The target is a phosphohistidine phosphatase from Thalassobaculum, possibly a single domain of it. Its site is a mostly helical surface where small hydrophobic side chains lie among charged ones. The binder is a nanobody, numbered sequentially rather than by an antibody scheme. All structures and binding outcomes here are computed predictions, not measurements.

Target sequence: MITLHLMRHAKSDWDGGEADHDRPLAPRGERAAAAMAVYCRQQGIAPDFVLCSSARRTRDTLEILRAGLPEGVPVETTRDIYMASAAQLVARLKSIPVRARVALVIGHNPGMEDAVGLLTGAGVGVKFPTCALATLEAASGWAALAPKGADLRRFITPKDLV

Starting nanobody: QVQLVESGGGLVQAGGSLRLSCAASGSIFIIIAKGWYRQAPGKQRELVAVIRFLGSKYYADSVEGRSTISSDNAKNTVYLQLSSLKPEDTAVYYCNAEAVPLSPKVRLEDYWGQGTQVTVSS

This is the structural model for those sequences.
């Protein structure tokens, strides 16, 4: 049994002239990430492994989110999931360490939304906004993740928390 | 509840410096932005400086180059160093924090201190 939390990064700022990879969070995105950090702590969302896209907006989201996560959780930051397709994302998820039981992945759309659809067969059925969290459970290990091999257990957005 | 307490105000001669402090206390989960506003007699309250959780800073034009905002996360404290003070800097300085308190519901709210008087004599 493994648990996969998929989070889309918080809202980023388009006005600064930075390259896409280096765009910072907007203040509204920072507030949304803070709300999700509180949610994670209150609901006991306790990953033992974090996979974070190398983009600034995903790393910034994680930095705020840490206030609600277990201290000292291992983090891997990788370009492999920067703007990844669902197929690329799922392929990378198969390499999550076998010892990890609960992973949090912070990445980008449309890959995040599409990966939930691929892994659950049904998806979330609605828009996947910035900073939303989907929780999936699979009886398999990471290497055996497959289409329709996971169940959607939770989908929560910052708007649901206010 | 979240409380903000300013200190460091007072009377100073033009050209002098002051360091304002604001300590946040209470049941706080996270402070995502904190900073300083001021209000001179007969004027509207104006932003002076803000520092965000991720470290970005903003200064009003009137104090840019003469002010430094910093924070001490271990003490939940934000500082404003003002130098080259002018009589027009005379105002009540208010601490502001955008924060989430520890509570059953997620509520991101603005909190304000009671203010500290800064008076710059010529």

Mutations always refer to the binder. Each mutant is built on and compared with the working design, the best so far.

## Mutant 1

E98M and V100L, in CDR3, replace a glutamate salt-bridged to target Arg31 and a valine against target Val38. Predicted binding is about the same, and neither is kept. Leu100 also reaches target Ala34, while Met98 has no stable contact. Either the bridge matters little or the added packing offsets its loss.

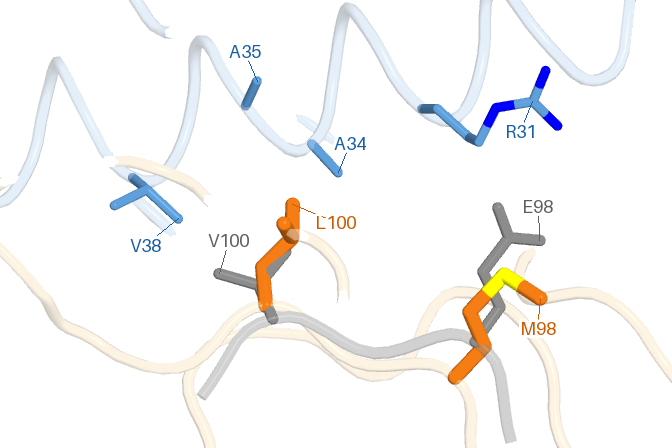
V100L and E98M near target Arg31, Ala34 and Val38, with old side chains gray, new ones orange and target residues blue. Dashes in these pictures mark polar contacts in a single prediction; the text follows the consensus of the predictions, so the two can differ.

## Mutant 2

F29W enlarges a CDR1 ring lying on target Ala37, Val38, Arg41 and Ala67, and L108D replaces a CDR3 leucine against target Arg31. This mutant is predicted to bind worse and is dropped. Its placement is too uncertain to assign contacts, though tryptophan may be too large for the patch.

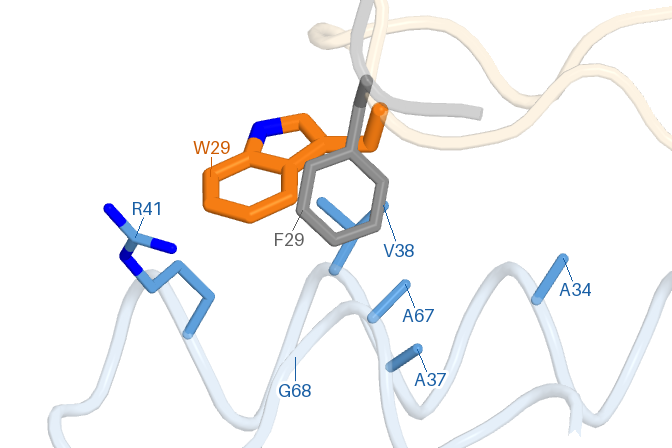
F29W with target Ala37, Val38, Arg41 and Ala67.

## Mutant 3

L54H changes a CDR2 leucine nestled among target Glu30, Asp60, Glu63 and Ile64, and E98W removes the bridge to target Arg31. The pair is predicted to bind worse and is discarded. No reliable pose emerges, so neither ring can be singled out.

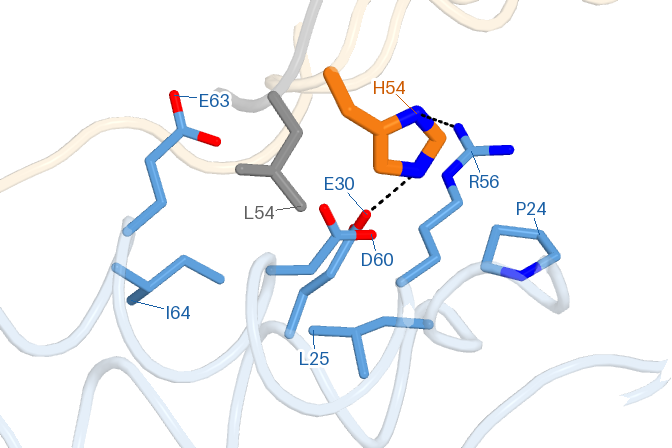
L54H with target Glu30, Asp60, Glu63 and Ile64.

## Mutant 4

I30L, S56R and L102D alter peripheral residues. Ile30 grazes target Ala34, Ile64 and Ala67, Ser56 has no stable contact, and Leu102 brushes target Arg41. The mutant is predicted to bind far better and becomes the working design. Leu30 packs on target Ala34, and Asp102 forms a salt bridge with target Arg41. Binder Arg56 pairs with target Asp13, rests on Pro24 and hydrogen-bonds to the Leu25 backbone. Complementary charges probably extend the interface, although no mutation is tested alone.

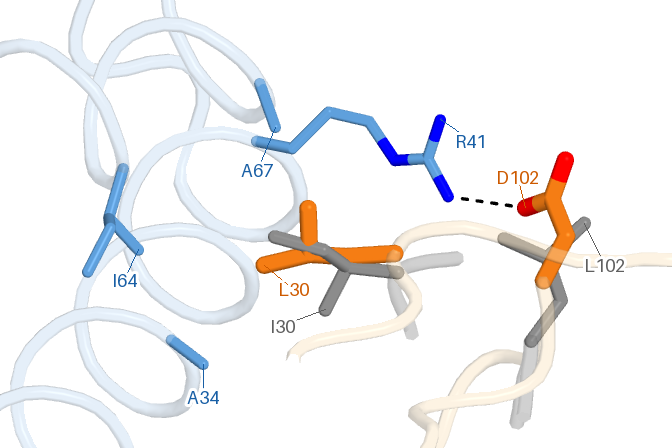
I30L and L102D with target Ala34, Arg41, Ile64 and Ala67.

## Mutant 5

I32W, D102W and P104S replace a CDR1 isoleucine against target Arg31, the aspartate paired with target Arg41, and a proline whose backbone hydrogen-bonds to target Gln42. Predicted binding is far worse, and all are rejected. The model finds no dependable arrangement, perhaps because the tryptophans crowd the interface.

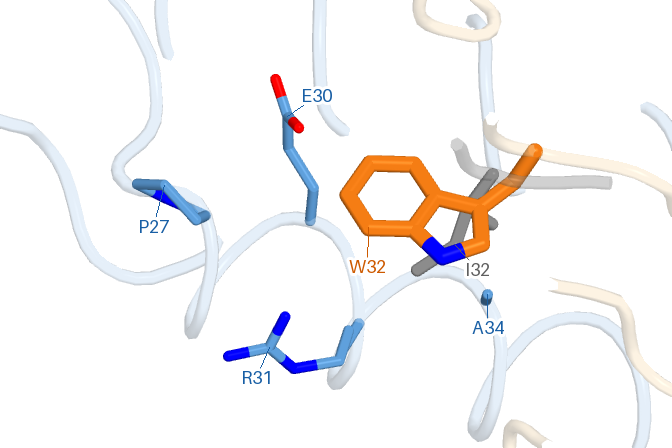
I32W with target Glu30, Arg31 and Ala34.

## Mutant 6

I32R and P104A change the residues contacting target Arg31 and Gln42, respectively. The mutant is predicted to bind worse and is set aside. Ala104 retains the backbone hydrogen bond. Arg32 forms a salt bridge with target Glu30 but sits close to the like-charged Arg31, and binder Leu54 loses its packing on Glu30. Repulsion and displaced neighbors may outweigh the new bridge.

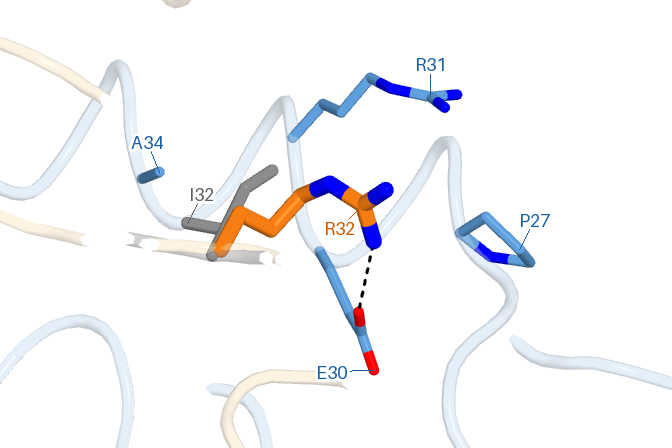
I32R with target Pro27, Glu30 and Arg31.

## Mutant 7

D102I removes the charge paired with target Arg41, and L108E puts an acid where leucine touches target Arg31. Predicted binding hardly moves, so the working design stands. Ile102 makes no lasting contact, while Glu108 packs and pairs with Arg31. One salt bridge may simply replace another.

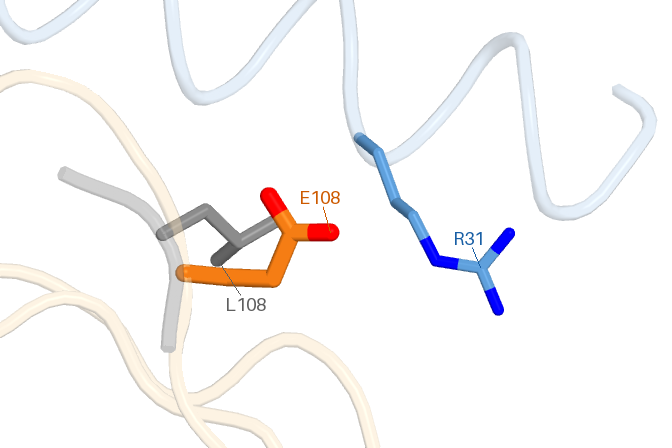
L108E with target Arg31.

## Mutant 8

L30F and V106F put rings in place of residues resting on target Ala34 and Val38, respectively. The mutant is predicted to bind worse and is not kept. Phe30 additionally reaches target Ile64 and Ala67, and Phe106 reaches target Arg41 and Gln42. These broader contacts do not explain the decline.

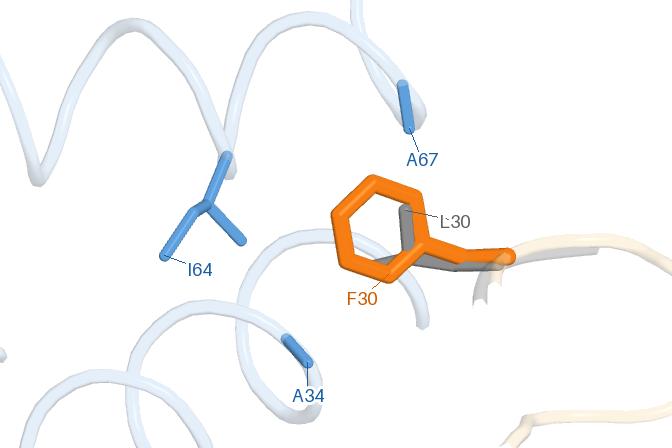
L30F with target Ala34, Ile64 and Ala67.

## Mutant 9

I32L and L108F change residues that both lie against target Arg31. Together they are predicted to bind better, and both enter the working design. Leu32 spans target Glu30, Arg31 and Ala34, and Phe108 stays on Arg31, although binder Leu30 and Val100 lose packing. Leucine's more distant branch point may fit the helix better, and an aromatic face can suit arginine.

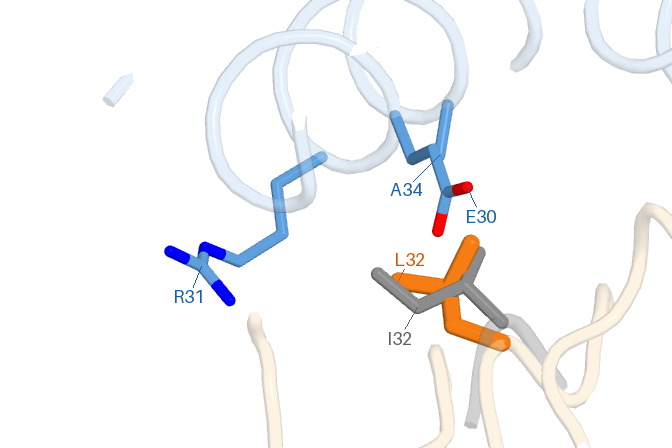
I32L with target Glu30, Arg31 and Ala34.

## Mutant 10

L32F, L54Y and E98D alter the leucine spanning target Glu30, Arg31 and Ala34, the leucine beside target Ile64, and the glutamate paired with Arg31. The mutant is predicted to bind far worse and is discarded. No trustworthy pose results. The rings may not fit, or aspartate may be too short.

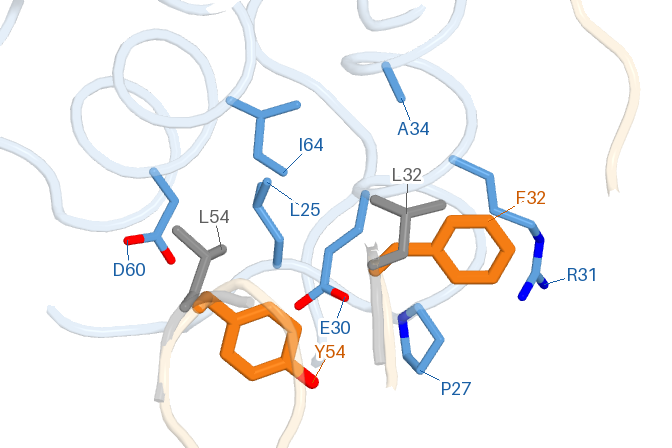
L54Y and L32F, laid onto the earlier design's pose, with target Glu30, Arg31, Asp60 and Ile64.

## Mutant 11

L30Q replaces a leucine now only skimming target Ala34, Ile64 and Ala67, and E98R reverses the charge facing target Arg31. Predicted binding is essentially unchanged, and neither is adopted. Gln30 packs on Ile64 and Ala67 and hydrogen-bonds to the Ile64 backbone, while Arg98 has no stable partner. As in mutant 1, the bridge seems dispensable or its loss compensated.

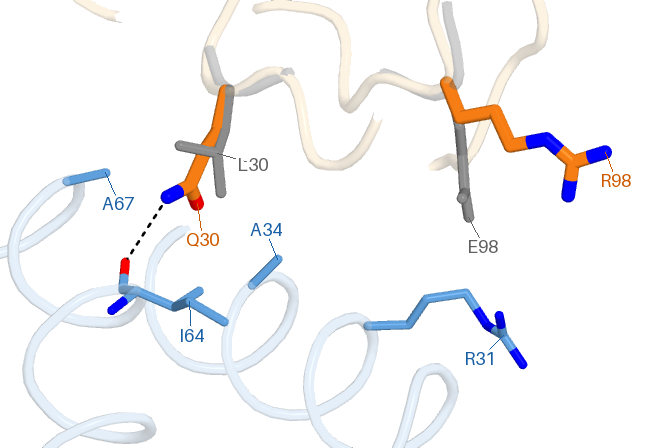
L30Q and E98R with target Arg31, Ile64 and Ala67.

## Mutant 12

R52H replaces a CDR2 arginine that lies on target Pro27 and pairs with Glu30, near Arg31. L54D replaces the leucine among target Glu30, Asp60, Glu63 and Ile64. Binding is predicted to be far worse, and both are dropped. The pose is uncertain, but losing a positive charge and adding a negative one plausibly disfavors this acidic patch.

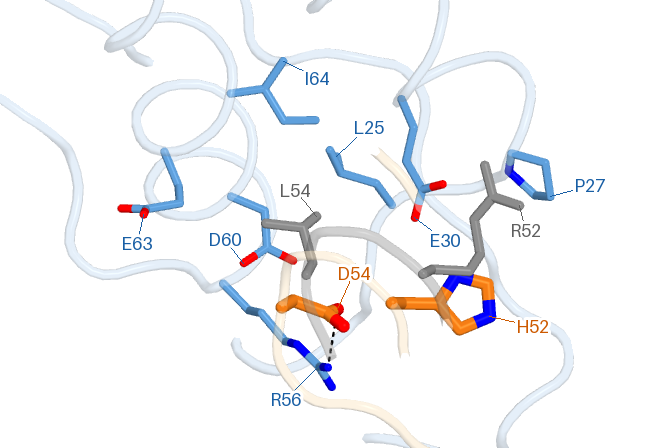
L54D and R52H with target Glu30, Asp60 and Glu63.

## Mutant 13

R52Y and F108W replace the arginine paired with target Glu30 and the ring on target Arg31. This combination is predicted to bind far worse and is rejected. Tyr52 only grazes target Pro27 and Glu30, while Trp108 leaves Arg31 for target Ala35 and Val162. The lost salt bridge is a likely contributor.

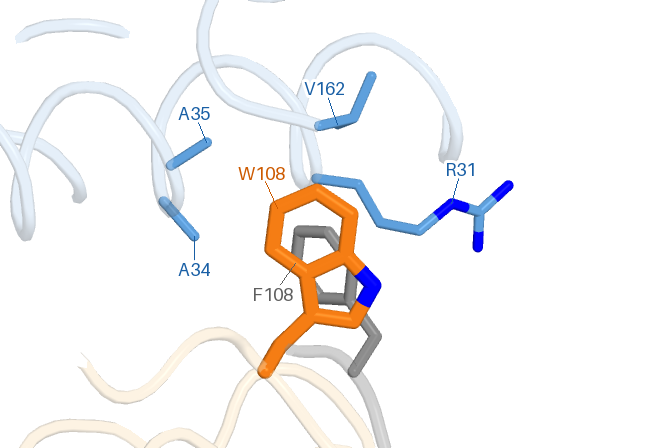
F108W with target Arg31, Ala35 and Val162.

## Mutant 14

L32Y changes the leucine across target Glu30, Arg31 and Ala34, and P104A a proline here barely reaching target Val38 and Gln42. Predicted binding is far worse, so neither is retained. Ala104 hydrogen-bonds to Gln42 through its backbone, but Tyr32 touches only Arg31, and binder Glu98 loses its bridge. The ring probably fits poorly, although P104A also appeared in mutant 6 and may contribute.

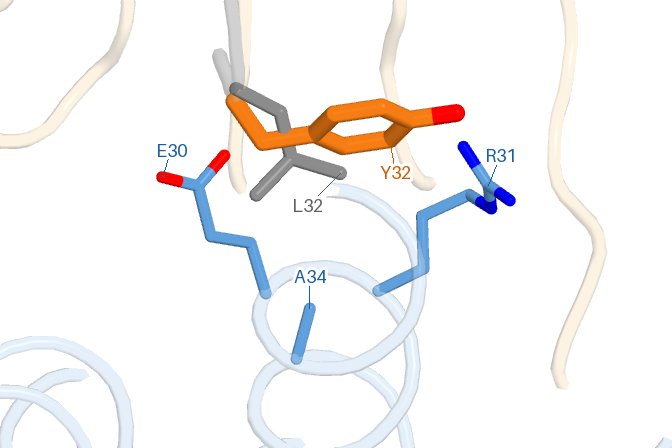
L32Y with target Glu30, Arg31 and Ala34.

## Mutant 15

F53R replaces a CDR2 ring on target Glu63 and Ile64, and V106I lengthens a valine on target Ala35 and Val38. The mutant is predicted to bind better and becomes the working design. Ile106 extends to target Leu161, and binder Leu30 regains target Ala34, while Arg53 has no persistent contact. Fuller hydrophobic packing may help, as may positive charge near the acidic patch.

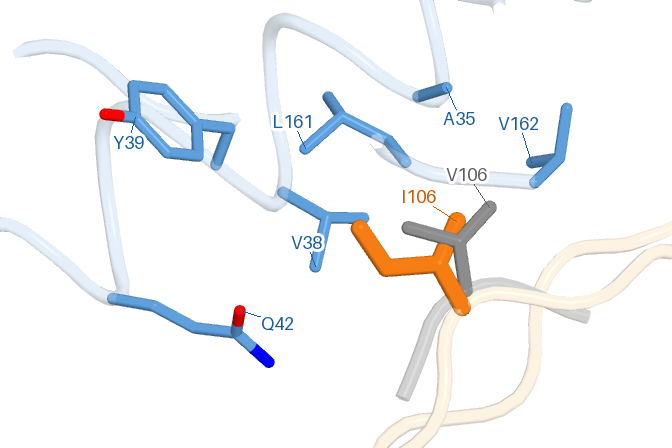
V106I with target Ala35, Val38 and Leu161.

## Mutant 16

R52Y, L54A and F108A remove the bridge to target Glu30, the leucine beside target Ile64 and the ring on target Arg31. The result is predicted to bind far worse and is discarded. Tyr52 packs on target Pro27 and Glu30 without pairing charges, Ala54 touches only target Asp60, and Ala108 has no stable contact. Lost charge and packing probably compound each other.

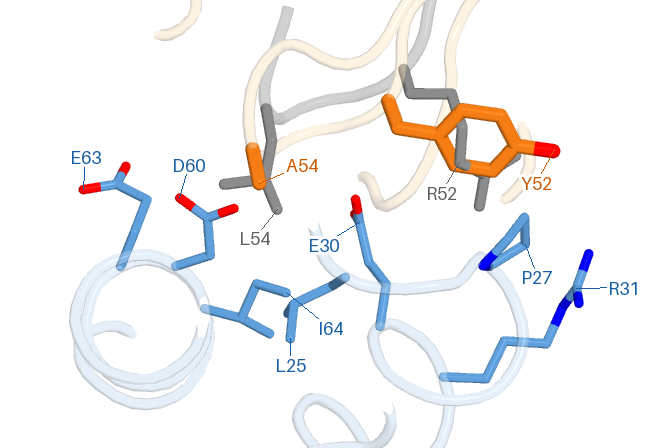
L54A and R52Y with target Pro27, Glu30, Asp60 and Ile64.

## Mutant 17

L54H, P104H and I106L alter the leucine in the target's acidic patch, the proline hydrogen-bonded to target Gln42, and the isoleucine reaching target Leu161. Binding is predicted to be far worse, and none is kept. His54 hydrogen-bonds to target Glu30, Glu63 and Arg56, binder Arg53 pairs with Glu63, and His104 preserves the backbone bond. However, Leu106 misses Leu161, and binder Leu32 loses Glu30. The polar gains may not repay the lost packing and the cost of shedding water.

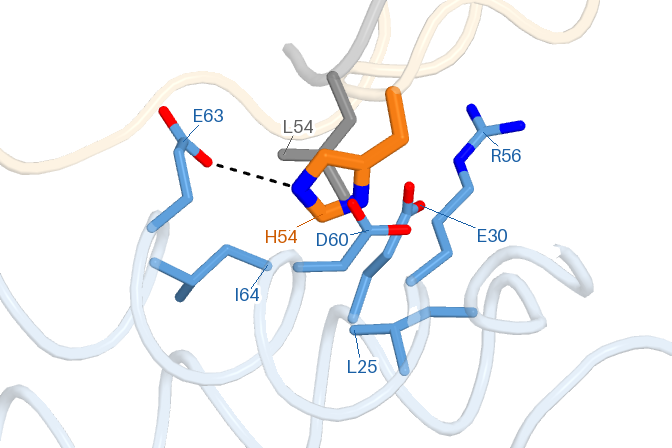
L54H with target Glu30, Arg56, Asp60 and Glu63.

## Mutant 18

Y58K in CDR2 and K105G in CDR3 change residues without stable target contacts. Predicted binding stays level, and neither is carried forward. Lys58 remains unengaged, Gly105 brushes target Val38 and Gln42, and binder Pro104 loses its hydrogen bond to Gln42. These positions appear peripheral.

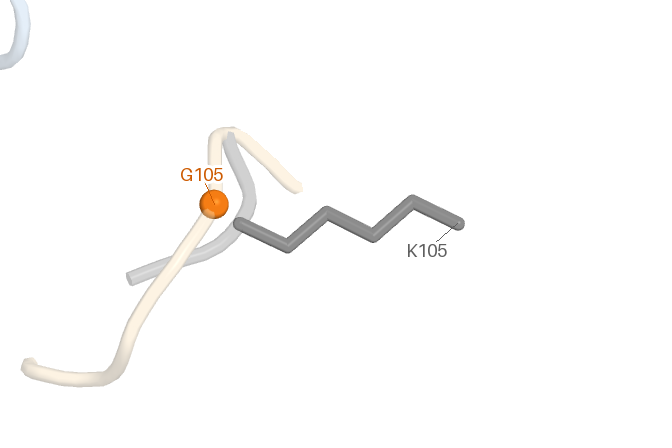
K105G, with no target residue close enough to be drawn.

## Final design and target preferences

The best design is mutant 15, carrying I30L, I32L, F53R, S56R, L102D, V106I and L108F. It is predicted to bind far better than the starting nanobody, with a confidently modelled interface.

Final sequence: QVQLVESGGGLVQAGGSLRLSCAASGSIFLILAKGWYRQAPGKQRELVAVIRRLGRKYYADSVEGRSTISSDNAKNTVYLQLSSLKPEDTAVYYCNAEAVPDSPKIRFEDYWGQGTQVTVSS

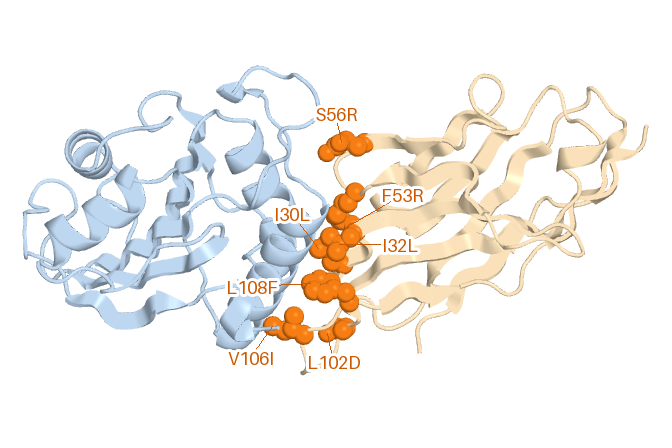
The final complex, with the target pale blue, the binder pale orange and side chains that differ from the start as orange spheres.

The predictions favor moderately sized hydrophobic side chains along the target's helices: binder Leu32 across Glu30, Arg31 and Ala34, Leu54 beside Ile64, and Ile106 on Ala35, Val38 and Leu161. Phenylalanine suits binder position 29, over target Ala37 and Val38, and position 108, against target Arg31. Arginine is favored at binder positions 52 and 56, pairing with target Glu30 and Asp13. The salt bridges made by binder residues 98 and 102 appear more replaceable.

Because mutations were always combined, individual preferences remain inferences. The predictions argue against aromatic or positively charged residues at binder position 32, against replacing Arg52 or Leu54, and against adding bulk merely to touch more of the target.